The target is a Myb/SANT-like domain-containing protein from Papaver somniferum.

Target sequence: MAAFSTEEDVALIRAFYVVASEPLIGREMEGRVFWNRILEEFRASFGNNIERSTKSIQCRFTILKQNVKRYVGHVRVRCRGMAAGGYNVATAYHLGQAAYEEEGKIWRHGAVFEILKTQFGREYDPEFFHPPFKGNPEDGAEA

Starting nanobody, numbered sequentially along the chain: DVQLQASGGGSVQAGGSLRLSCVASQNISDFLNMGWYRQVPGSQRERVALISSKGTGYAGSVEGRFTISRDNAKNSIYLQMNNLKPEDSAVYYCRARSFNIYWGQGTQVTVSS

In silico complex, binder last:
């Protein structure tokens, strides 16, 4: 199975964004129909001159999601530690990448990460600290 | 992680109305879509309504009776359910889609004849 290039990874994320932003209802479900539409959008980015199956883009999407989530988690921990550790945000990213790579994979998803950080909100921004969720007052600081 | 909290369920007579609310732990404008799903025991969850920056969508069985809306300032979406029927009885779940999928806990809606 041919490895996905960075250009293909970026196209996949952008195709997902386009399709998932459509408010489509009826018998459309996340699964074969949803992913077939993503494949159509993905191939259109290459003038329909690229051969990937629906299954291969689903598998790649899962891999990208898992890898980026792990990376963001490692960087977020280091961002939370900046004050105590006396280092800046650039160092937090270097330390987070090192921690990610210690788990056995080379970090190579920088382009995908920048899209996710920028376009999918604070969910993928390791520098953002979530305020306590409104619900139970005892979950955060006392009233 | 992203958290969603649904509320507003309850019991009502047929023809009545209920309004469901779902609050998110982050700005809802950051999601690609949000929506309401429902499930009766023994069945798959079905889509009821979706909202995104591109508009809204409804299942045919609820179109004209249910309205999805959002309030970015409150990080919330709502489902206004009018002219309720016994077949609308279900556990209702809110869902947010980003790169990941997030679900709220269910809220029970029961419509009596």
């Amino acid at each position: 199975m041919a490895a996905f290039s960075t250009e293909e990874d970026v196209a996949l994320i952008r195709a997902f964004y386009v399709v998932a932003s459509e408010p489509l209802i009826g018998r459309e479900m996340e699964g074969r129909v949803f992913w077939n539409r993503i494949l159509e959008e993905f191939r259109a980015s290459f003038g329909n001159n690229i051969e990937r199956s629906t299954k291969s883009i689903q598998c790649r999407f899962t891999i990208l999601k898992q890898n980026v989530k792990r990376y963001v988690g490692h960087v977020r921990v280091r961002c939370r530690g900046m004050a105590a550790g006396g280092y800046n945000v650039a160092t937090a990213y270097h330390l987070g990448q090192a921690a990610y790579e210690e788990e056995g994979k080379i970090w190579r998803h920088g382009a995908v990460f920048e899209i996710l950080k920028t376009q999918f909100g604070r969910e993928y921004d390791p520098e953002f600290f979530h305020p306590p969720f409104k619900g139970n007052p005892e979950d955060g600081a006392e009233a | 992680d992203v958290q969603l909290q649904a509320s507003g369920g309850g019991s009502v007579q047929a023809g009545g109305s209920l309004r469901l609310s779902c609050v998110a732990s982050q700005n809802i404008s950051d999601f690609l879509n949000m929506g309401w799903y429902r499930q009766v025991p023994g069945s798959q969850r079905e889509r009821v309504a979706l909202i995104s920056s591109k508009g809204t969508g409804y299942a045919g069985s609820v179109e004209g009776r249910f309205t999805i809306s959002r309030d970015n300032a409150k990080n919330s979406i709502y489902l206004q359910m009018n002219n309720l029927k016994p077949e609308d009885s279900a556990v209702y779940y809110c869902r947010a889609r980003s790169f990941n999928i997030y679900w709220g806990q269910g809220t029970q809606v029961t419509v009596s004849s």

Nothing was measured in a lab: all structures and outcomes were computed predictions.

## Gly57→Trp + Arg97→Thr

The starting nanobody served as the first template. Its Gly57, in CDR2, grazed target Pro23 and Ile25, while its Arg97, in CDR3, lay against target Phe16 and formed a salt bridge with Glu30. Gly57→Trp + Arg97→Thr was a large predicted loss for binding.

The mutant could not be placed reliably on the target and was dropped. The missing charge, the bulky tryptophan or both may have been responsible.

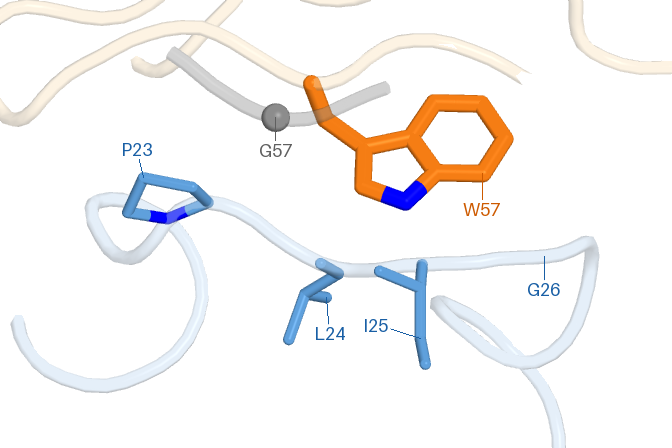
Gly57→Trp, with the old residue gray, the new one orange, and target Pro23, Leu24, Ile25 and Gly26 blue. Each close-up shows one of several predicted models, with close polar atoms joined by dashes; the text counts only contacts that most of the models share.

## Thr56→Ser

Binder Thr56, in CDR2, only brushed target Pro23. The Thr56→Ser complex was predicted to hold together about as tightly as the template's.

Serine made the same marginal contact, suggesting that threonine's methyl group mattered little. The template was unchanged.

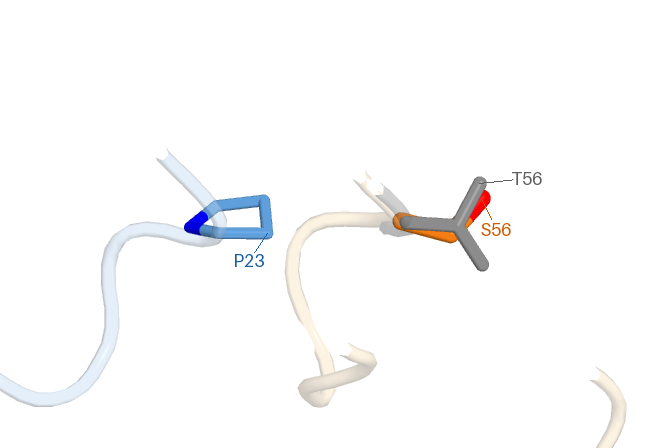
Thr56→Ser beside target Pro23.

## Leu50→Tyr + Tyr102→Glu

Leu50 in CDR2 rested on target Pro23 and Ile25, and Tyr102 in CDR3 hydrogen-bonded to target Glu123. With both substitutions, predicted engagement with the target faded sharply.

No dependable pose emerged, and the pair was discarded. Glutamate may have been repelled by target Glu123, though neither substitution was tested alone.

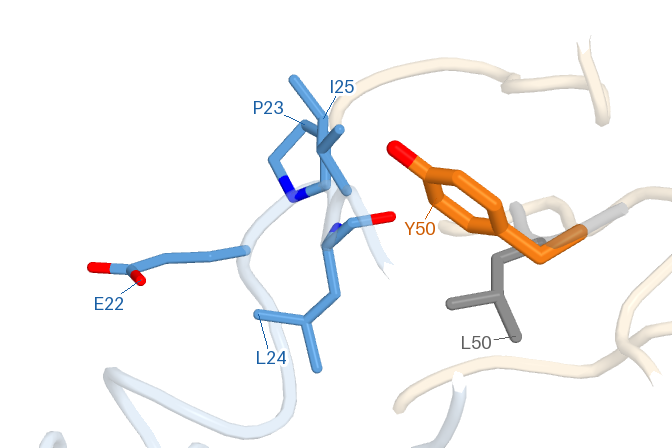
Leu50→Tyr with target Glu22, Pro23, Leu24 and Ile25.

## Asp30→Asn + Lys54→Arg

Asp30 in CDR1 touched target Gly121, and Lys54 in CDR2 touched target Ser21. Predicted binding under this pair was preserved.

The asparagine leaned on target Phe120 instead, while the arginine kept target Ser21 and hydrogen-bonded to the backbone of Val18. The added bond brought no evident net benefit, and the template stayed.

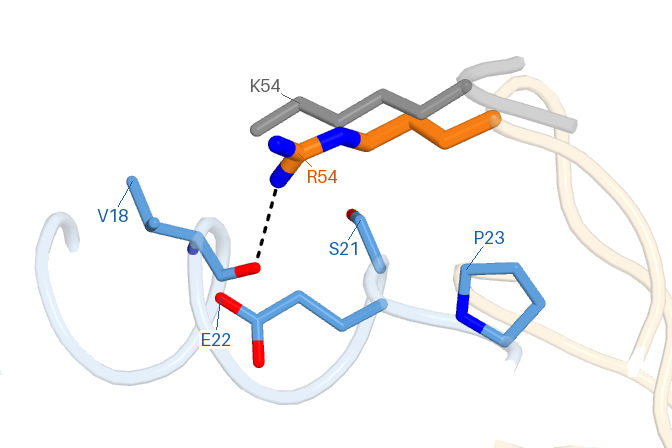
Lys54→Arg with target Val18, Ser21, Glu22 and Pro23.

## Leu50→Phe

Binder Leu50, lying against target Pro23 and Ile25, was now changed alone. Leu50→Phe made the nanobody a tighter predicted binder than the template.

The ring lay along target Ser21, Glu22 and Pro23, where a flat face probably fitted better. Aromatic bulk here was therefore unlikely to explain the earlier tyrosine mutant's loss. This mutant became the template.

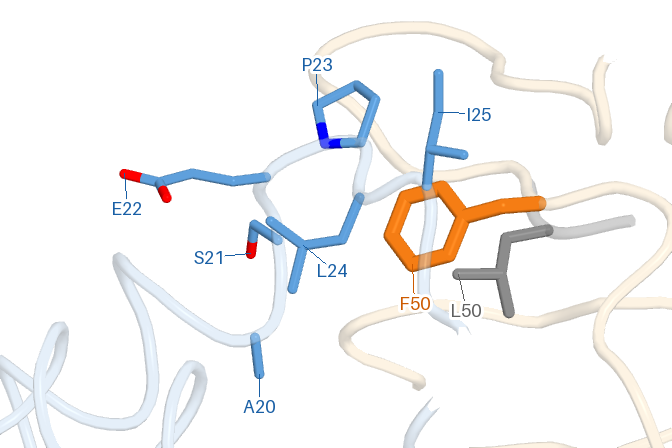
Leu50→Phe with the target stretch from Ala20 to Ile25.

## Phe99→Trp

Phe99 in CDR3 occupied a largely hydrophobic pocket formed by target Ile13, Phe16, Phe61, Leu64, Lys65, Leu116 and Tyr124. Phe99→Trp was computed to be binding-neutral.

Tryptophan gave up target Phe16, reached Val68 and Phe120, and made a backbone hydrogen bond to Lys65. Extra bulk apparently offered no advantage, and it was not kept.

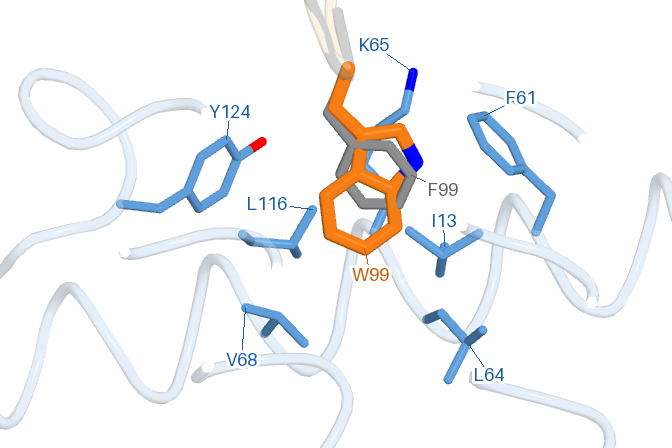
Phe99→Trp among target residues including Phe61, Lys65, Val68 and Tyr124.

## Phe99→Leu

Binder Phe99, in the same pocket, was next replaced by a smaller residue. The Phe99→Leu complex was predicted to be tighter than the template's.

Leucine lost target Ile13 and Leu64, kept the other pocket contacts and added Phe120. Its backbone hydrogen-bonded to target Lys65, and binder Asn100 also gained a hydrogen bond to that lysine. A compact side chain may have let the loop settle better than either aromatic did. Leu99 was carried forward.

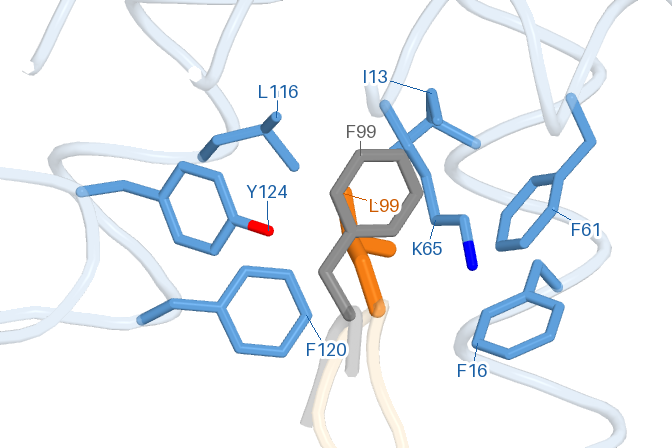
Phe99→Leu among target residues including Phe16, Phe61, Lys65 and Phe120.

## Leu99→Ala

The template's Leu99 contacted target Phe16, Phe61, Lys65, Leu116, Phe120 and Tyr124. With Leu99→Ala, modelled engagement weakened.

Alanine kept the backbone hydrogen bond but no longer reached target Phe16, Phe61 or Leu116, probably leaving the pocket underfilled. Among changes elsewhere, binder Arg47 lost its hydrogen bond to target Leu24. Leucine stayed.

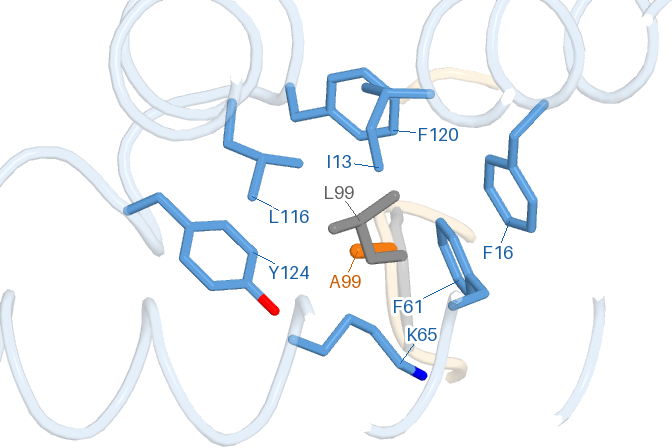
Leu99→Ala among target residues including Phe16, Phe61 and Leu116.

## Leu99→Ile

Binder Leu99, with those same contacts, was exchanged for its isomer. Predicted binding under Leu99→Ile was impaired.

Isoleucine retained most contacts but lost target Tyr124. Since the two residues are the same size, branching nearer the backbone probably suited the site less well. The substitution was rejected.

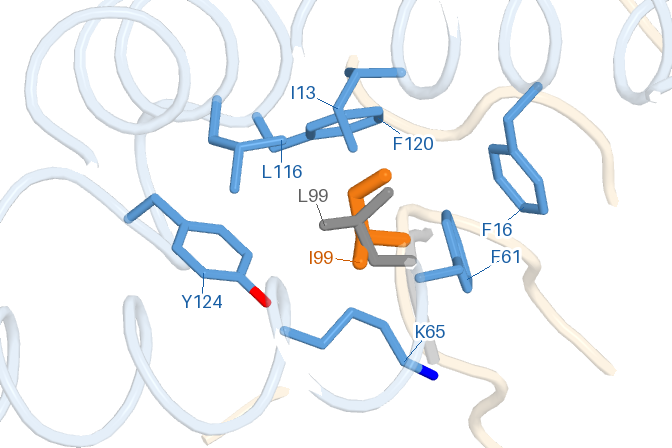
Leu99→Ile among target residues including Phe61, Phe120 and Tyr124.

## Leu32→Gly

Leu32 in CDR1 nestled against target Phe16, Tyr17, Ala20 and Phe120. Leu32→Gly was predicted to make a far looser binder.

Glycine only skimmed target Tyr17, Ala20 and Ser21. Uncovering the hydrophobic patch, and perhaps loosening the loop, likely outweighed a new backbone hydrogen bond between binder Ser25 and target His130. The template kept Leu32.

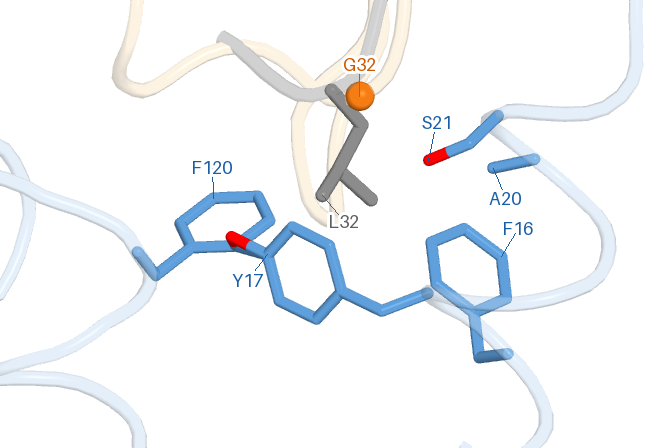
Leu32→Gly with target Phe16, Tyr17, Ala20, Ser21 and Phe120.

## Gly57→Ala + Asn100→Asp

In this template, Gly57 had no stable target contact, and Asn100 in CDR3 hydrogen-bonded to target Lys65 and Tyr124. Gly57→Ala + Asn100→Asp was a predicted gain for binding.

Alanine met target Pro23 and Leu24, and binder Arg47 gained contact with target Ile25. Aspartate formed salt bridges with target Lys65 and Lys69, despite sitting near the negatively charged Glu123. Added packing, charge pairing or both could explain the gain. Both substitutions entered the template.

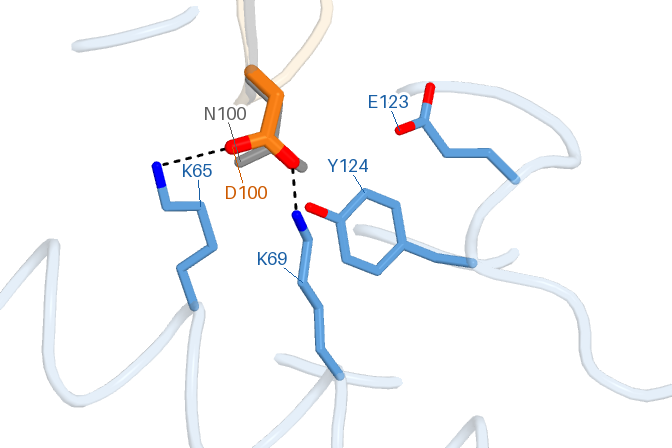
Asn100→Asp with target Lys65, Lys69, Glu123 and Tyr124.

## Thr56→Trp

Binder Thr56 still made only glancing contact with target Pro23. The Thr56→Trp complex was modelled as about as tight as the template's.

Even tryptophan scarcely reached that proline. Together with the serine result, this suggested a position outside the working interface. Threonine remained.

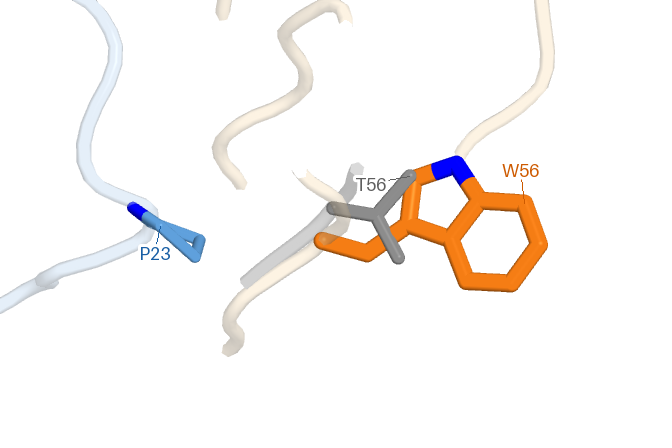
Thr56→Trp beside target Pro23.

## Ser98→Phe

Ser98 in CDR3 hydrogen-bonded to target Glu123. The Ser98→Phe mutant's predicted engagement declined.

Phenylalanine touched target Tyr17, Leu116, Gln119, Phe120 and Tyr124 but gave up the hydrogen bond. That loss, or crowding, may have cost more than the broader contact returned. The mutant was set aside.

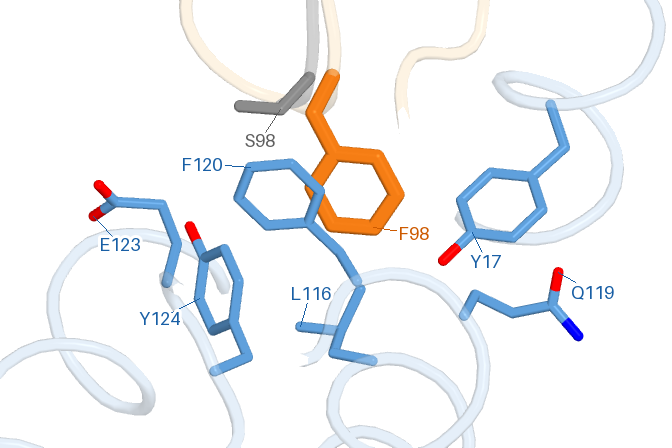
Ser98→Phe among target residues including Tyr17, Phe120 and Glu123.

## Asn33→Tyr + Arg97→Asn

Asn33 in CDR1 hydrogen-bonded to the backbone of target Ala20. Binder Arg97 lay against target Phe16 and Phe34 and paired with Glu30. Predicted binding under the two substitutions was severely impaired.

The nanobody shifted, leaving the tyrosine with faint contacts and the new asparagine against target Met29. Binder Leu32, Arg47 and Phe50 also lost contacts, and the pair was dropped. Both mutants lacking Arg97 fared very poorly, which suggested its importance without isolating it.

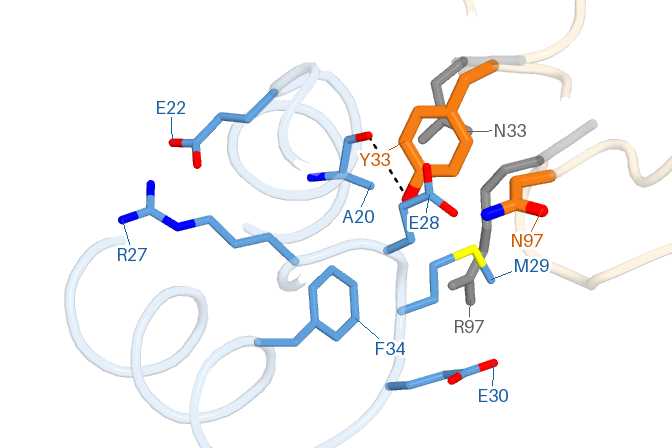
Asn33→Tyr + Arg97→Asn among target residues including Ala20, Met29, Glu30 and Phe34.

## Tyr58→Arg

Tyr58 in CDR2 lightly touched target Ile25. Tyr58→Arg left the binder neither tighter nor looser in the prediction.

Arginine was equally peripheral. Binder framework residues Gln3 and Ser25 lost contact with target Phe133, apparently at little cost. The template was retained.

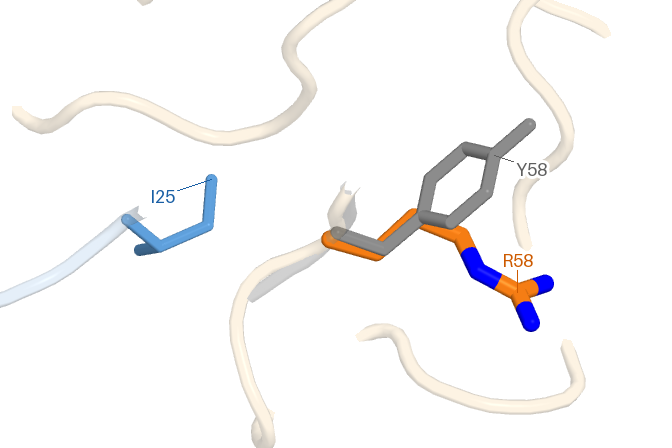
Tyr58→Arg beside target Ile25.

## Arg95→Lys + Asp100→Pro

In CDR3, Arg95 formed a salt bridge with target Glu30, as binder Asp100 did with target Lys65 and Lys69. Arg95→Lys + Asp100→Pro was a large predicted loss for binding.

Lysine kept the bridge to target Glu30, whereas proline lost the charge pairing and hardly met the target. Binder Arg47 and Ala57 also lost some packing. Proline, uncharged and conformationally restrictive, seemed the likelier cause, but was not tested alone. Neither substitution was kept.

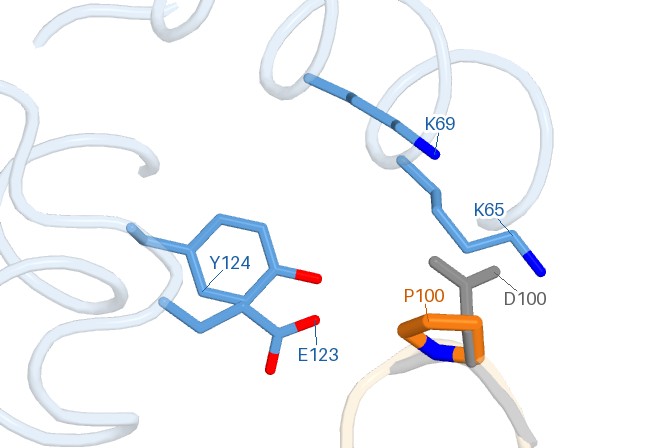
Asp100→Pro with target Lys65, Lys69, Glu123 and Tyr124.

## What the predictions favored

The best design combined Leu50→Phe + Gly57→Ala + Phe99→Leu + Asn100→Asp. It had a confidently modelled interface and was predicted to bind far better than the starting nanobody.

Final sequence: DVQLQASGGGSVQAGGSLRLSCVASQNISDFLNMGWYRQVPGSQRERVAFISSKGTAYAGSVEGRFTISRDNAKNSIYLQMNNLKPEDSAVYYCRARSLDIYWGQGTQVTVSS

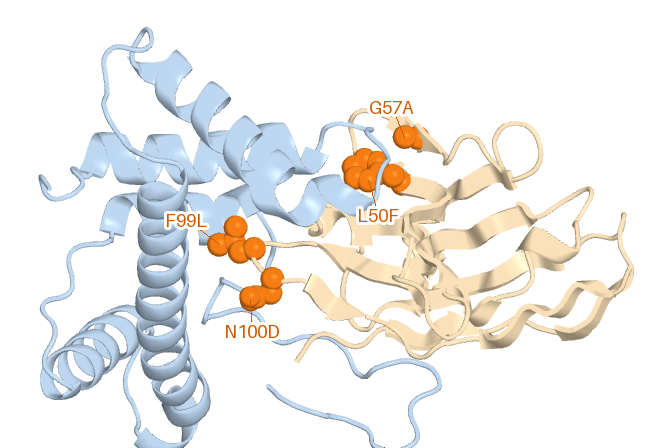
The final complex, with the target pale blue, the binder pale orange and the substituted side chains as orange spheres.

The predictions favored hydrophobic side chains of well-matched shape. At binder position 99, leucine suited the pocket around target Phe61 and Leu116 better than larger, smaller or differently branched residues. Binder Leu32 covered the patch around target Phe16 and Tyr17, and binder Phe50 suited the target's Pro23 loop, with a small Ala57 nearby.

The favored design also matched the target's polar groups. Binder Arg47, Arg95 and Arg97 paired with target Glu30, and binder Asp100 with target Lys65 and Lys69. Binder Ser98 and Tyr102 hydrogen-bonded to target Glu123, and binder Asn33 to the target backbone. Of these binder residues, only Ser98 was changed alone.

The predictions argued against stripping the side chains from binder positions 32 or 99, placing a bulky ring at 98, or making paired substitutions that removed these salt bridges and hydrogen bonds. Changes at 56 and 58 were tolerated but offered no predicted gain.